Our target was a DUF3658 domain-containing protein from Variovorax, or possibly one domain of it. The site was largely helical, with loops alongside, and the binder was a nanobody.

The target sequence: MPRRCKVFGRIWPEADVHPGHASWGFRTMTDNDTFDTELSPAEREQVARLPESDLALIDAALLSQVTGQWRKVARVVGMAMLSMPDHTEDVPDAFFARRVALLVESGRLESQGDLRRMRFSEVRWRSA

The starting nanobody: EVQLVESGGGLVQAGGSLRLSCVASGISDDDSIVAWYRQPPGNERDWVATIFNDEPKLADSVKGRFTVSRDNAKNTLYLQMNSLEPEDTATYYCWDFEDDIWGQGTLVTVSS

Folding the sequences together gives this model.
């Protein structure tokens, strides 16, 4: 069954802030205190229930977006999420970003930048 | 820096059509992930449509009525809205996932 794409379900608080502008004295959460790899308690419970077959699908989707050239982790994550089947539509982008970090740690990928911040890090295939 | 500007909103009768545009300026990748969202009055912002590698993805509430397309030569994402209903009344925004940049929004009002 088609579902709302969860990559776009990270909604900023709407009170007094529109995208593309900032009101004086109000900010969203500071980027320095929140990493893109953080999961809420509800998200941690959701991802804990994922079967190994879904983890494999997520990893395969991420790897399909990697090339020999440096690519922003946010791009890899976003494209992977859009390629996923509907039953995984609720898996948060933070979990995809965690899987990228695991693929780097396991030696599958090279990285540069801060993997906890997917818009400020890049990955590529590891050179032989 | 990437900036997004929406346009094409307005007042339309139920059953009518509108086409919205989202123009990207600055350094932008031709295959970046850009999406349409809408915020009905007094409600949360909801996903509407995304296009990736020329493949559209649409929310269930708009499938069959809306289409999304991209003109890479103009760095423009389009949302074609047909068979509009009063519940489609909202401010429509485009969003660039990679850079976390939103446009200012364009208001669509569908009268019965």
């Amino acid at each position: 069954m088609p579902r709302r794409c969860k990559v776009f379900g990270r909604i900023w608080p709407e009170a007094d802030v529109h995208p593309g502008h900032a009101s004086w004295g109000f900010r969203t959460m500071t980027d320095n205190d929140t990493f893109d790899t953080e999961l809420s308690p509800a998200e941690r419970e959701q991802v804990a229930r994922l079967p190994e077959s879904d983890l494999a699908l997520i990893d395969a989707a991420l790897l399909s977006q990697v090339t020999g050239q440096w690519r922003k982790v946010a791009r890899v994550v976003g494209m992977a999420m859009l390629s996923m089947p509907d039953h995984t539509e609720d898996v948060p982008d933070a979990f995809f970003a965690r899987r990228v970090a695991l693929l780097v740690e396991s030696g599958r990928l090279e990285s540069q930048g801060d993997l906890r911040r997917m818009r400020f890090s890049e990955v590529r295939w590891r050179s032989a | 820096e990437v900036q997004l500007v929406e346009s094409g909103g307005g007042l339309v009768q139920a059953g009518g059509s509108l086409r919205l545009s989202c123009v990207a300026s600055g350094i932008s990748d031709d295959d970046s992930i850009v999406a349409w969202y809408r915020q009905p009055p007094g409600n949360e912002r909801d996903w509407v449509a995304t296009i990736f590698n020329d493949e559209p993805k649409l929310a269930d509430s708009v499938k069959g009525r809306f289409t999304v397309s991209r003109d890479n030569a103009k760095n423009t994402l389009y949302l074609q809205m047909n068979s509009l209903e009063p519940e489609d009344t909202a401010t429509y925004y485009c969003w660039d996932f990679e850079d976390d940049i939103w446009g200012q929004g364009t208001l669509v009002t569908v009268s019965s």

Residues were numbered sequentially along each chain, with no antibody scheme. Every structure and every effect on binding was computed, and none was measured.

At the outset, the binder's I33, T50 and F52 lay against a greasy patch formed by the target's F8, G78, M79 and L82. Its F97 rested on V7, A74, G78 and M118, while its D29, D31 and E98 made salt bridges with the target's R75.

We began in CDR2, and under E55G the predicted affinity hardly moved. Neither the glutamate nor the glycine had a steady contact with the target, so there was presumably little to lose. The starting design remained the current lead.

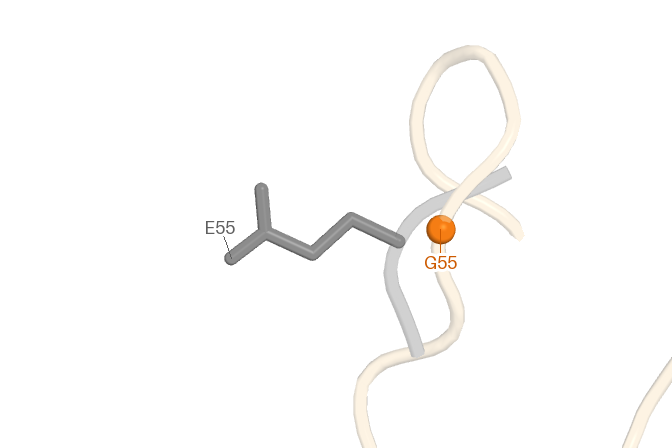
E55G, with no target residue near enough to draw; in the close-ups, old side chains are gray, new ones orange and target residues blue. Only one of the repeated predictions is pictured each time, with dashes for its possible hydrogen bonds; some don't hold up in repeat predictions, and the text doesn't count them.

The next step, F52G, also in CDR2, placed the design far above the current lead in predicted binding. The phenylalanine had pressed on the target's M79 and L82, which glycine only grazed. But the binder shifted: its N53 reached M79, and its K57 traded a hydrogen bond to the L82 backbone for one to M84, adding a salt bridge with D86. The ring may have been propping the loop away from a better fit. We carried F52G forward.

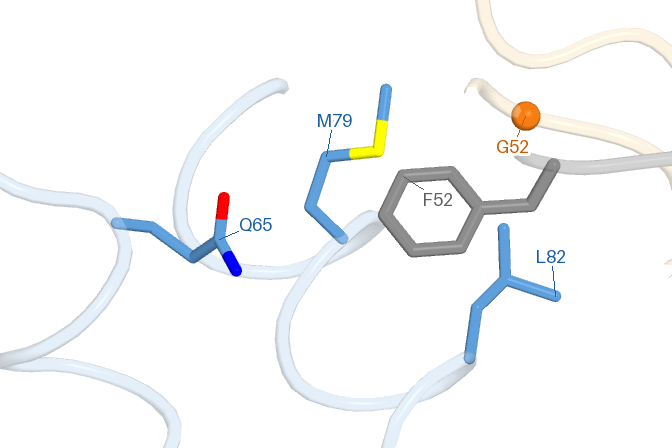
F52G beside the target's Q65, M79 and L82.

Swapped into the current lead, S32P and D99N together boosted modelled binding. In CDR1, proline only brushed the target's R75, as serine had, though it may have stiffened the loop. In CDR3, position 99 exchanged its salt bridge with the target's K72 for a hydrogen bond. The binder's D31 lost its bridge to R75, but D30 gained a backbone hydrogen bond there, Y37 bonded to the backbone of K6, and F97 reached D93. Neither substitution could be credited alone, and both were kept.

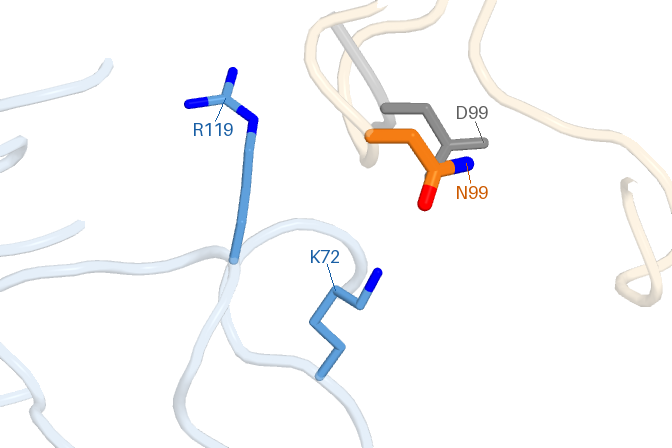
D99N with the target's K72 and R119.

When F97Y and E98D were introduced into CDR3, binding was predicted to weaken. Tyrosine made hydrogen bonds to the backbone of the target's A74 and G78 but gave up the packing on V7 and D93. The shorter acid at 98 kept the salt bridge to R75 without lying against it. Lost packing may have outweighed the new bonds, and we left the pair behind.

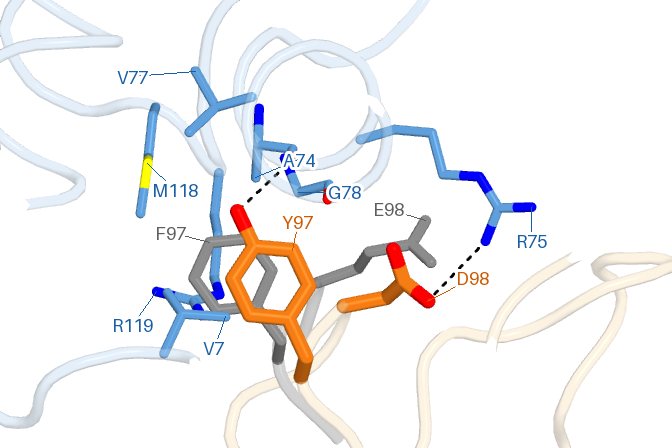
F97Y and E98D among the target's A74, R75, G78, M118 and R119.

In CDR1, D31E with I33L came back as a predicted loss of affinity. Glutamate gained a backbone hydrogen bond to the target's R75, while the binder's D30 lost its own. Leucine stayed on G78 and M79 but touched F8 in place of L82. Isoleucine's branching may have suited this surface better, though the pair did not isolate that. The current lead stood.

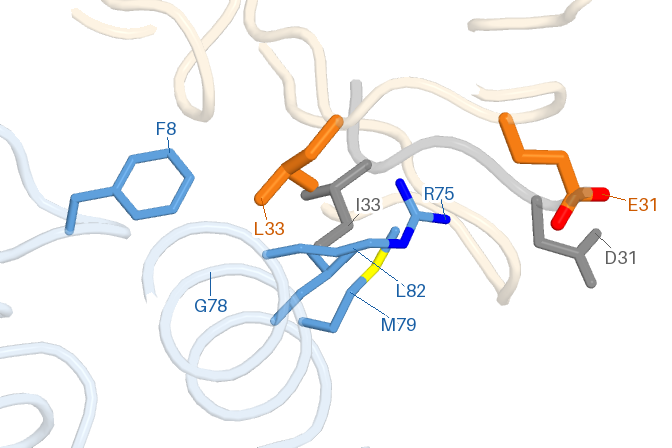
D31E and I33L against the target's F8, R75, G78, M79 and L82.

All told, the variant with G52T and D100G was computed to bind more weakly. Threonine restored packing on the target's L82, yet the binder's N53 left M79 and its K57 lost the bond to M84, undoing gains that had come with glycine. In CDR3, losing the aspartate left position 100 scarcely touching the target's R119. Either could have been costly, and neither was kept.

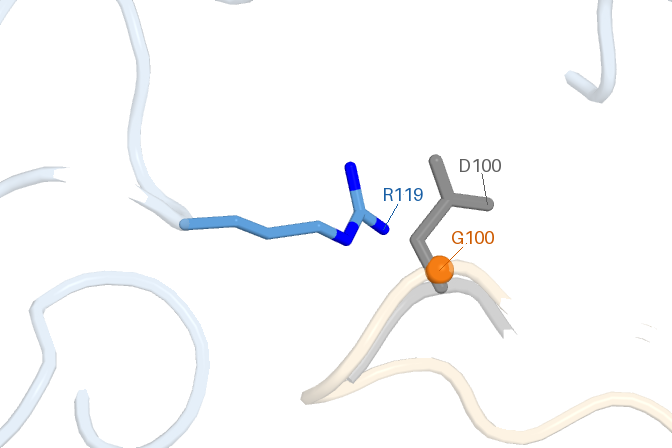
D100G near the target's R119, with the old binder laid onto the new pose.

Under P32R and D100Y, predicted affinity fell steeply. Arginine found no steady partner, and it brought positive charge to a loop facing the target's R75. Tyrosine still lay against R119 but offered it no negative charge. The binder moved, and its framework residues Y37 and W47 lost their holds on the target's K6 and F8. We discarded the pair.

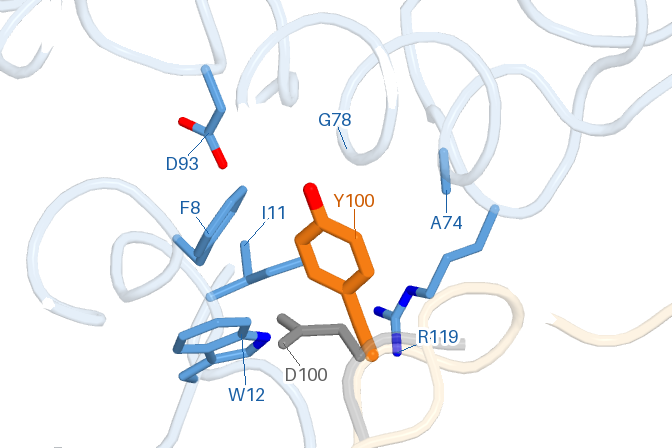
D100Y with target residues including F8, W12 and R119, the old binder laid onto the new pose.

The combination of F97W and N99D came out about level with the current lead in predicted binding. Tryptophan covered much the same pocket as phenylalanine, touching the target's F8 instead of V7 and bonding to the A74 backbone. Aspartate restored the K72 salt bridge. The pocket seemed to accept a larger ring, although opposing effects could have cancelled. The current lead was unchanged.

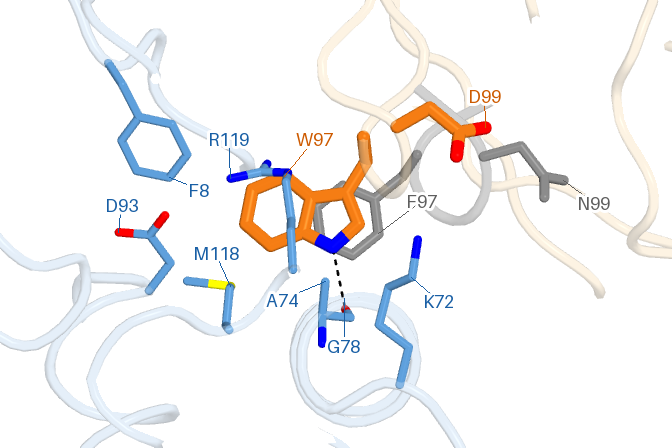
F97W and N99D with the target's F8, K72, A74, G78, D93, M118 and R119.

Swapped in by itself, D100L severely impaired modelled binding. Aspartate had rested against the target's R119; with leucine, no reliable pose emerged, so there were no new contacts to inspect. Together with the glycine and tyrosine variants, this suggested that an acid mattered beside that arginine. We kept D100.

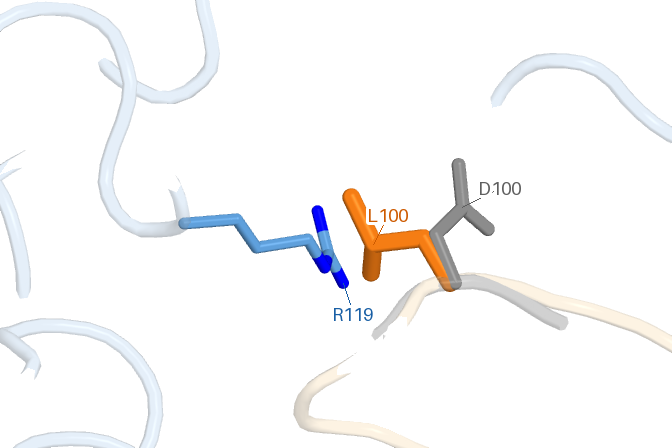
D100L near the target's R119, with the variant laid onto the earlier design's pose.

With F97T introduced alone, binding was expected to weaken greatly. Phenylalanine had spanned the target's V7, A74, G78, D93 and M118, with a backbone hydrogen bond to R119. The threonine variant could not be placed with confidence. A small polar side chain probably could not fill that pocket, and F97 stayed.

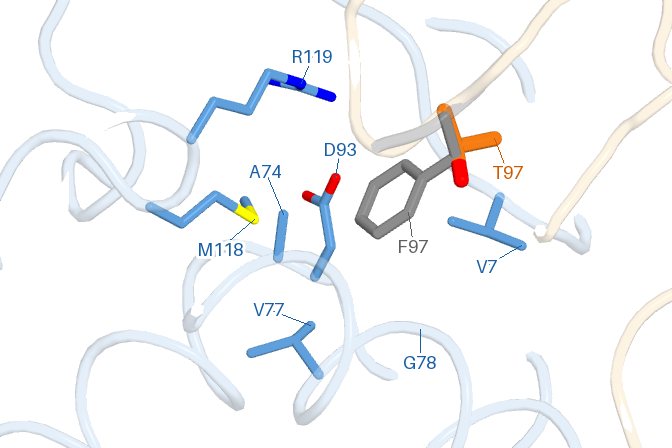
F97T by the target's V7, A74, G78, D93, M118 and R119, with the variant laid onto the earlier design's pose.

For T50V in CDR2, the prediction flagged little change in affinity. Valine resembles threonine in shape but lacks the hydroxyl. It lost the hydrogen bond to the target's V7 backbone, kept the packing on F8 and L82, and added W24. The trade looked roughly even, and the current lead retained threonine.

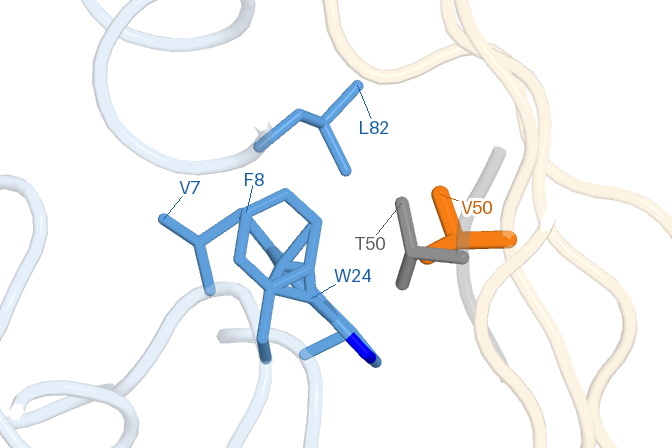
T50V with the target's V7, F8, W24 and L82.

Taken as a whole, the variant with E55I and E98L was predicted to bind more strongly. Isoleucine lightly touched the target's M79 and L82, where glutamate had made no steady contact. Leucine gave up the R75 salt bridge and lay against both A74 and R75; an arginine's stem can be a good hydrophobic partner. The pose shifted, and the binder's K57 bonded to the backbone of M81, although its D60 came near the like-charged D86. We could not divide the credit, and the pair entered the current lead.

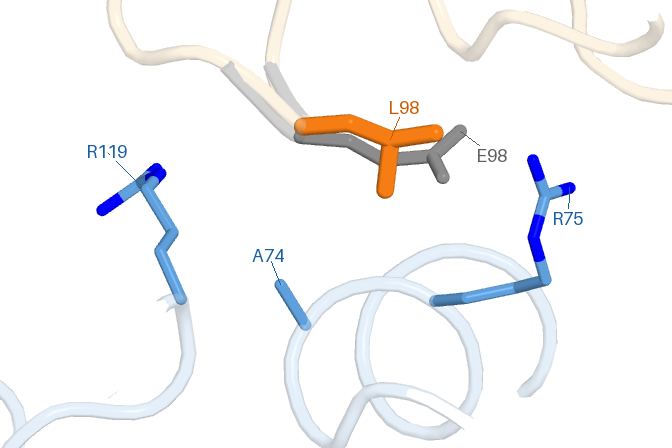
E98L against the target's A74, R75 and R119.

Under W95V in CDR3, computed affinity stayed about where it was. Tryptophan had by then been lying against the target's F8, and valine made no steady contact. The binder's W47 picked up F8 in the shifted pose, perhaps compensating. W95 remained.

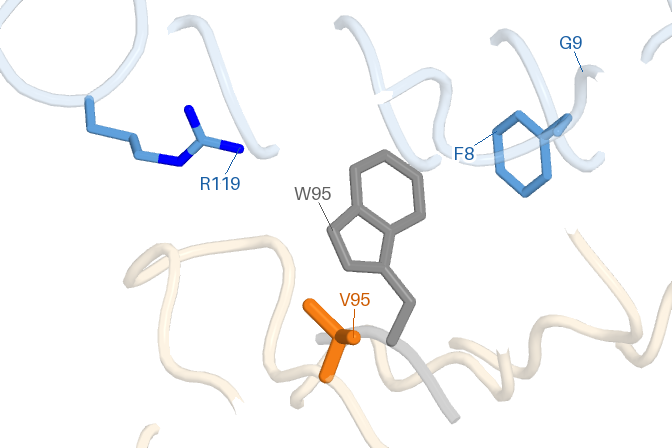
W95V near the target's F8, G9 and R119.

G52Y together with I55T put predicted binding far below the current lead. Tyrosine pressed on the target's M79 and L82, much as the original phenylalanine had, while threonine lost isoleucine's light touch on them. The binder's I33 and N53 both left M79, and its K57 lost the bond to M81. Bulk at 52 again appeared to displace useful contacts, though I55T may have contributed. Neither was adopted.

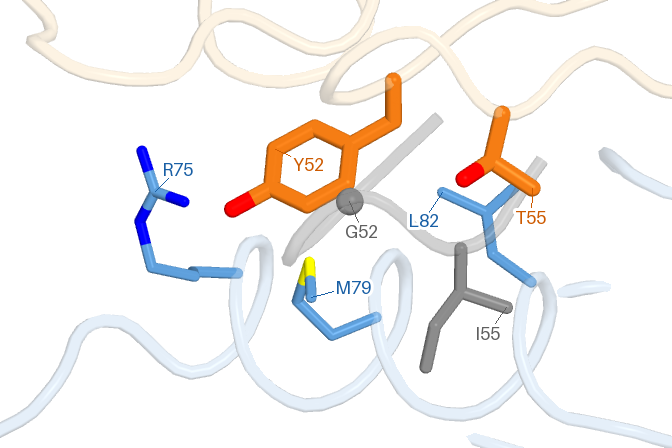
G52Y and I55T with the target's R75, M79 and L82.

Placed in the current lead, F97Y and L98K sharply reduced modelled binding. Tyrosine hydrogen-bonded to the target's D93 but no longer packed against it or F8. Lysine lost leucine's contact with A74 and set a positive charge beside R75. Repulsion was a plausible cause, though tyrosine at 97 had also featured in an earlier loss. We set the pair aside.

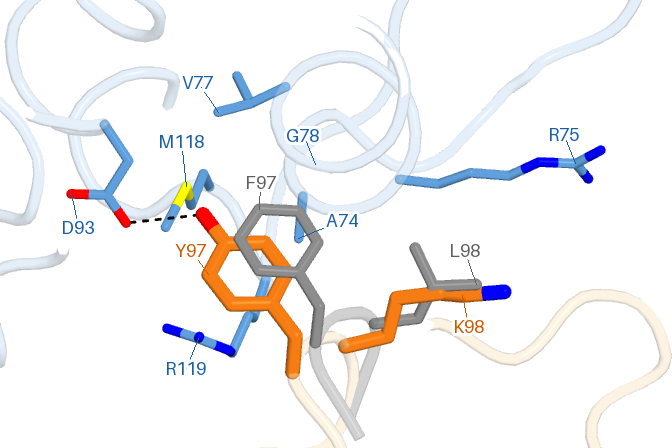
F97Y and L98K among the target's A74, R75, G78, D93, M118 and R119.

When I33L and N99Y went in, binding was predicted to weaken substantially. Leucine kept the target's G78 but lost M79, and the binder's K57 lost its bond to M81. Position 99 only skimmed R119, before and after, so the contacts said little about tyrosine's part. Both substitutions were dropped.

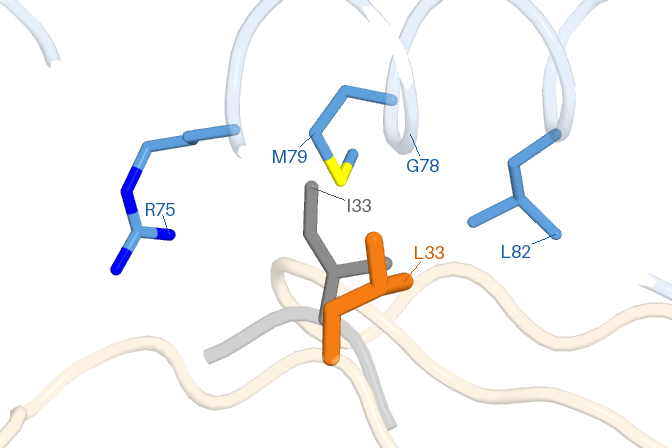
I33L beside the target's R75, G78, M79 and L82.

The best design overall therefore carried S32P, F52G, E55I, E98L and D99N. It was predicted to bind far better than the start, with a confidently modelled interface.

Its sequence: EVQLVESGGGLVQAGGSLRLSCVASGISDDDPIVAWYRQPPGNERDWVATIGNDIPKLADSVKGRFTVSRDNAKNTLYLQMNSLEPEDTATYYCWDFLNDIWGQGTLVTVSS

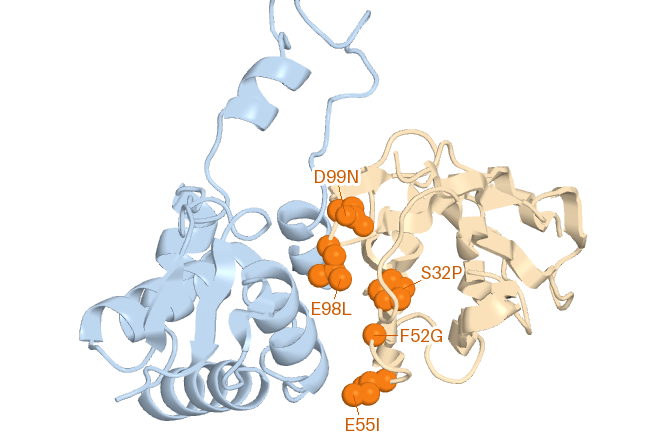
The final complex, with the target pale blue, the binder pale orange and side chains differing from the start as orange spheres.

So what did this target want? The predictions favored an aromatic ring at binder position 97, filling the pocket around the target's F8, A74, G78, D93 and M118. Phenylalanine served well, and tryptophan appeared tolerable. They favored aspartate at 100 beside the target's R119, and glycine at 52, apparently letting the binder's N53 and K57 settle along the target's M79 to M84. With less certainty, since the substitutions came in pairs, they favored isoleucine at 33 on G78 and M79, leucine at 98 on A74 and R75, and proline, isoleucine and asparagine at 32, 55 and 99. Positions 50 and 95 each tolerated valine.

The predictions argued against bulk at 52, a small polar residue at 97 and losing the acid at 100, and more tentatively against tyrosine at 97 or positive charge near the target's R75. Above all, they favored a close overall fit, even at the price of a salt bridge or a large side chain's own contacts.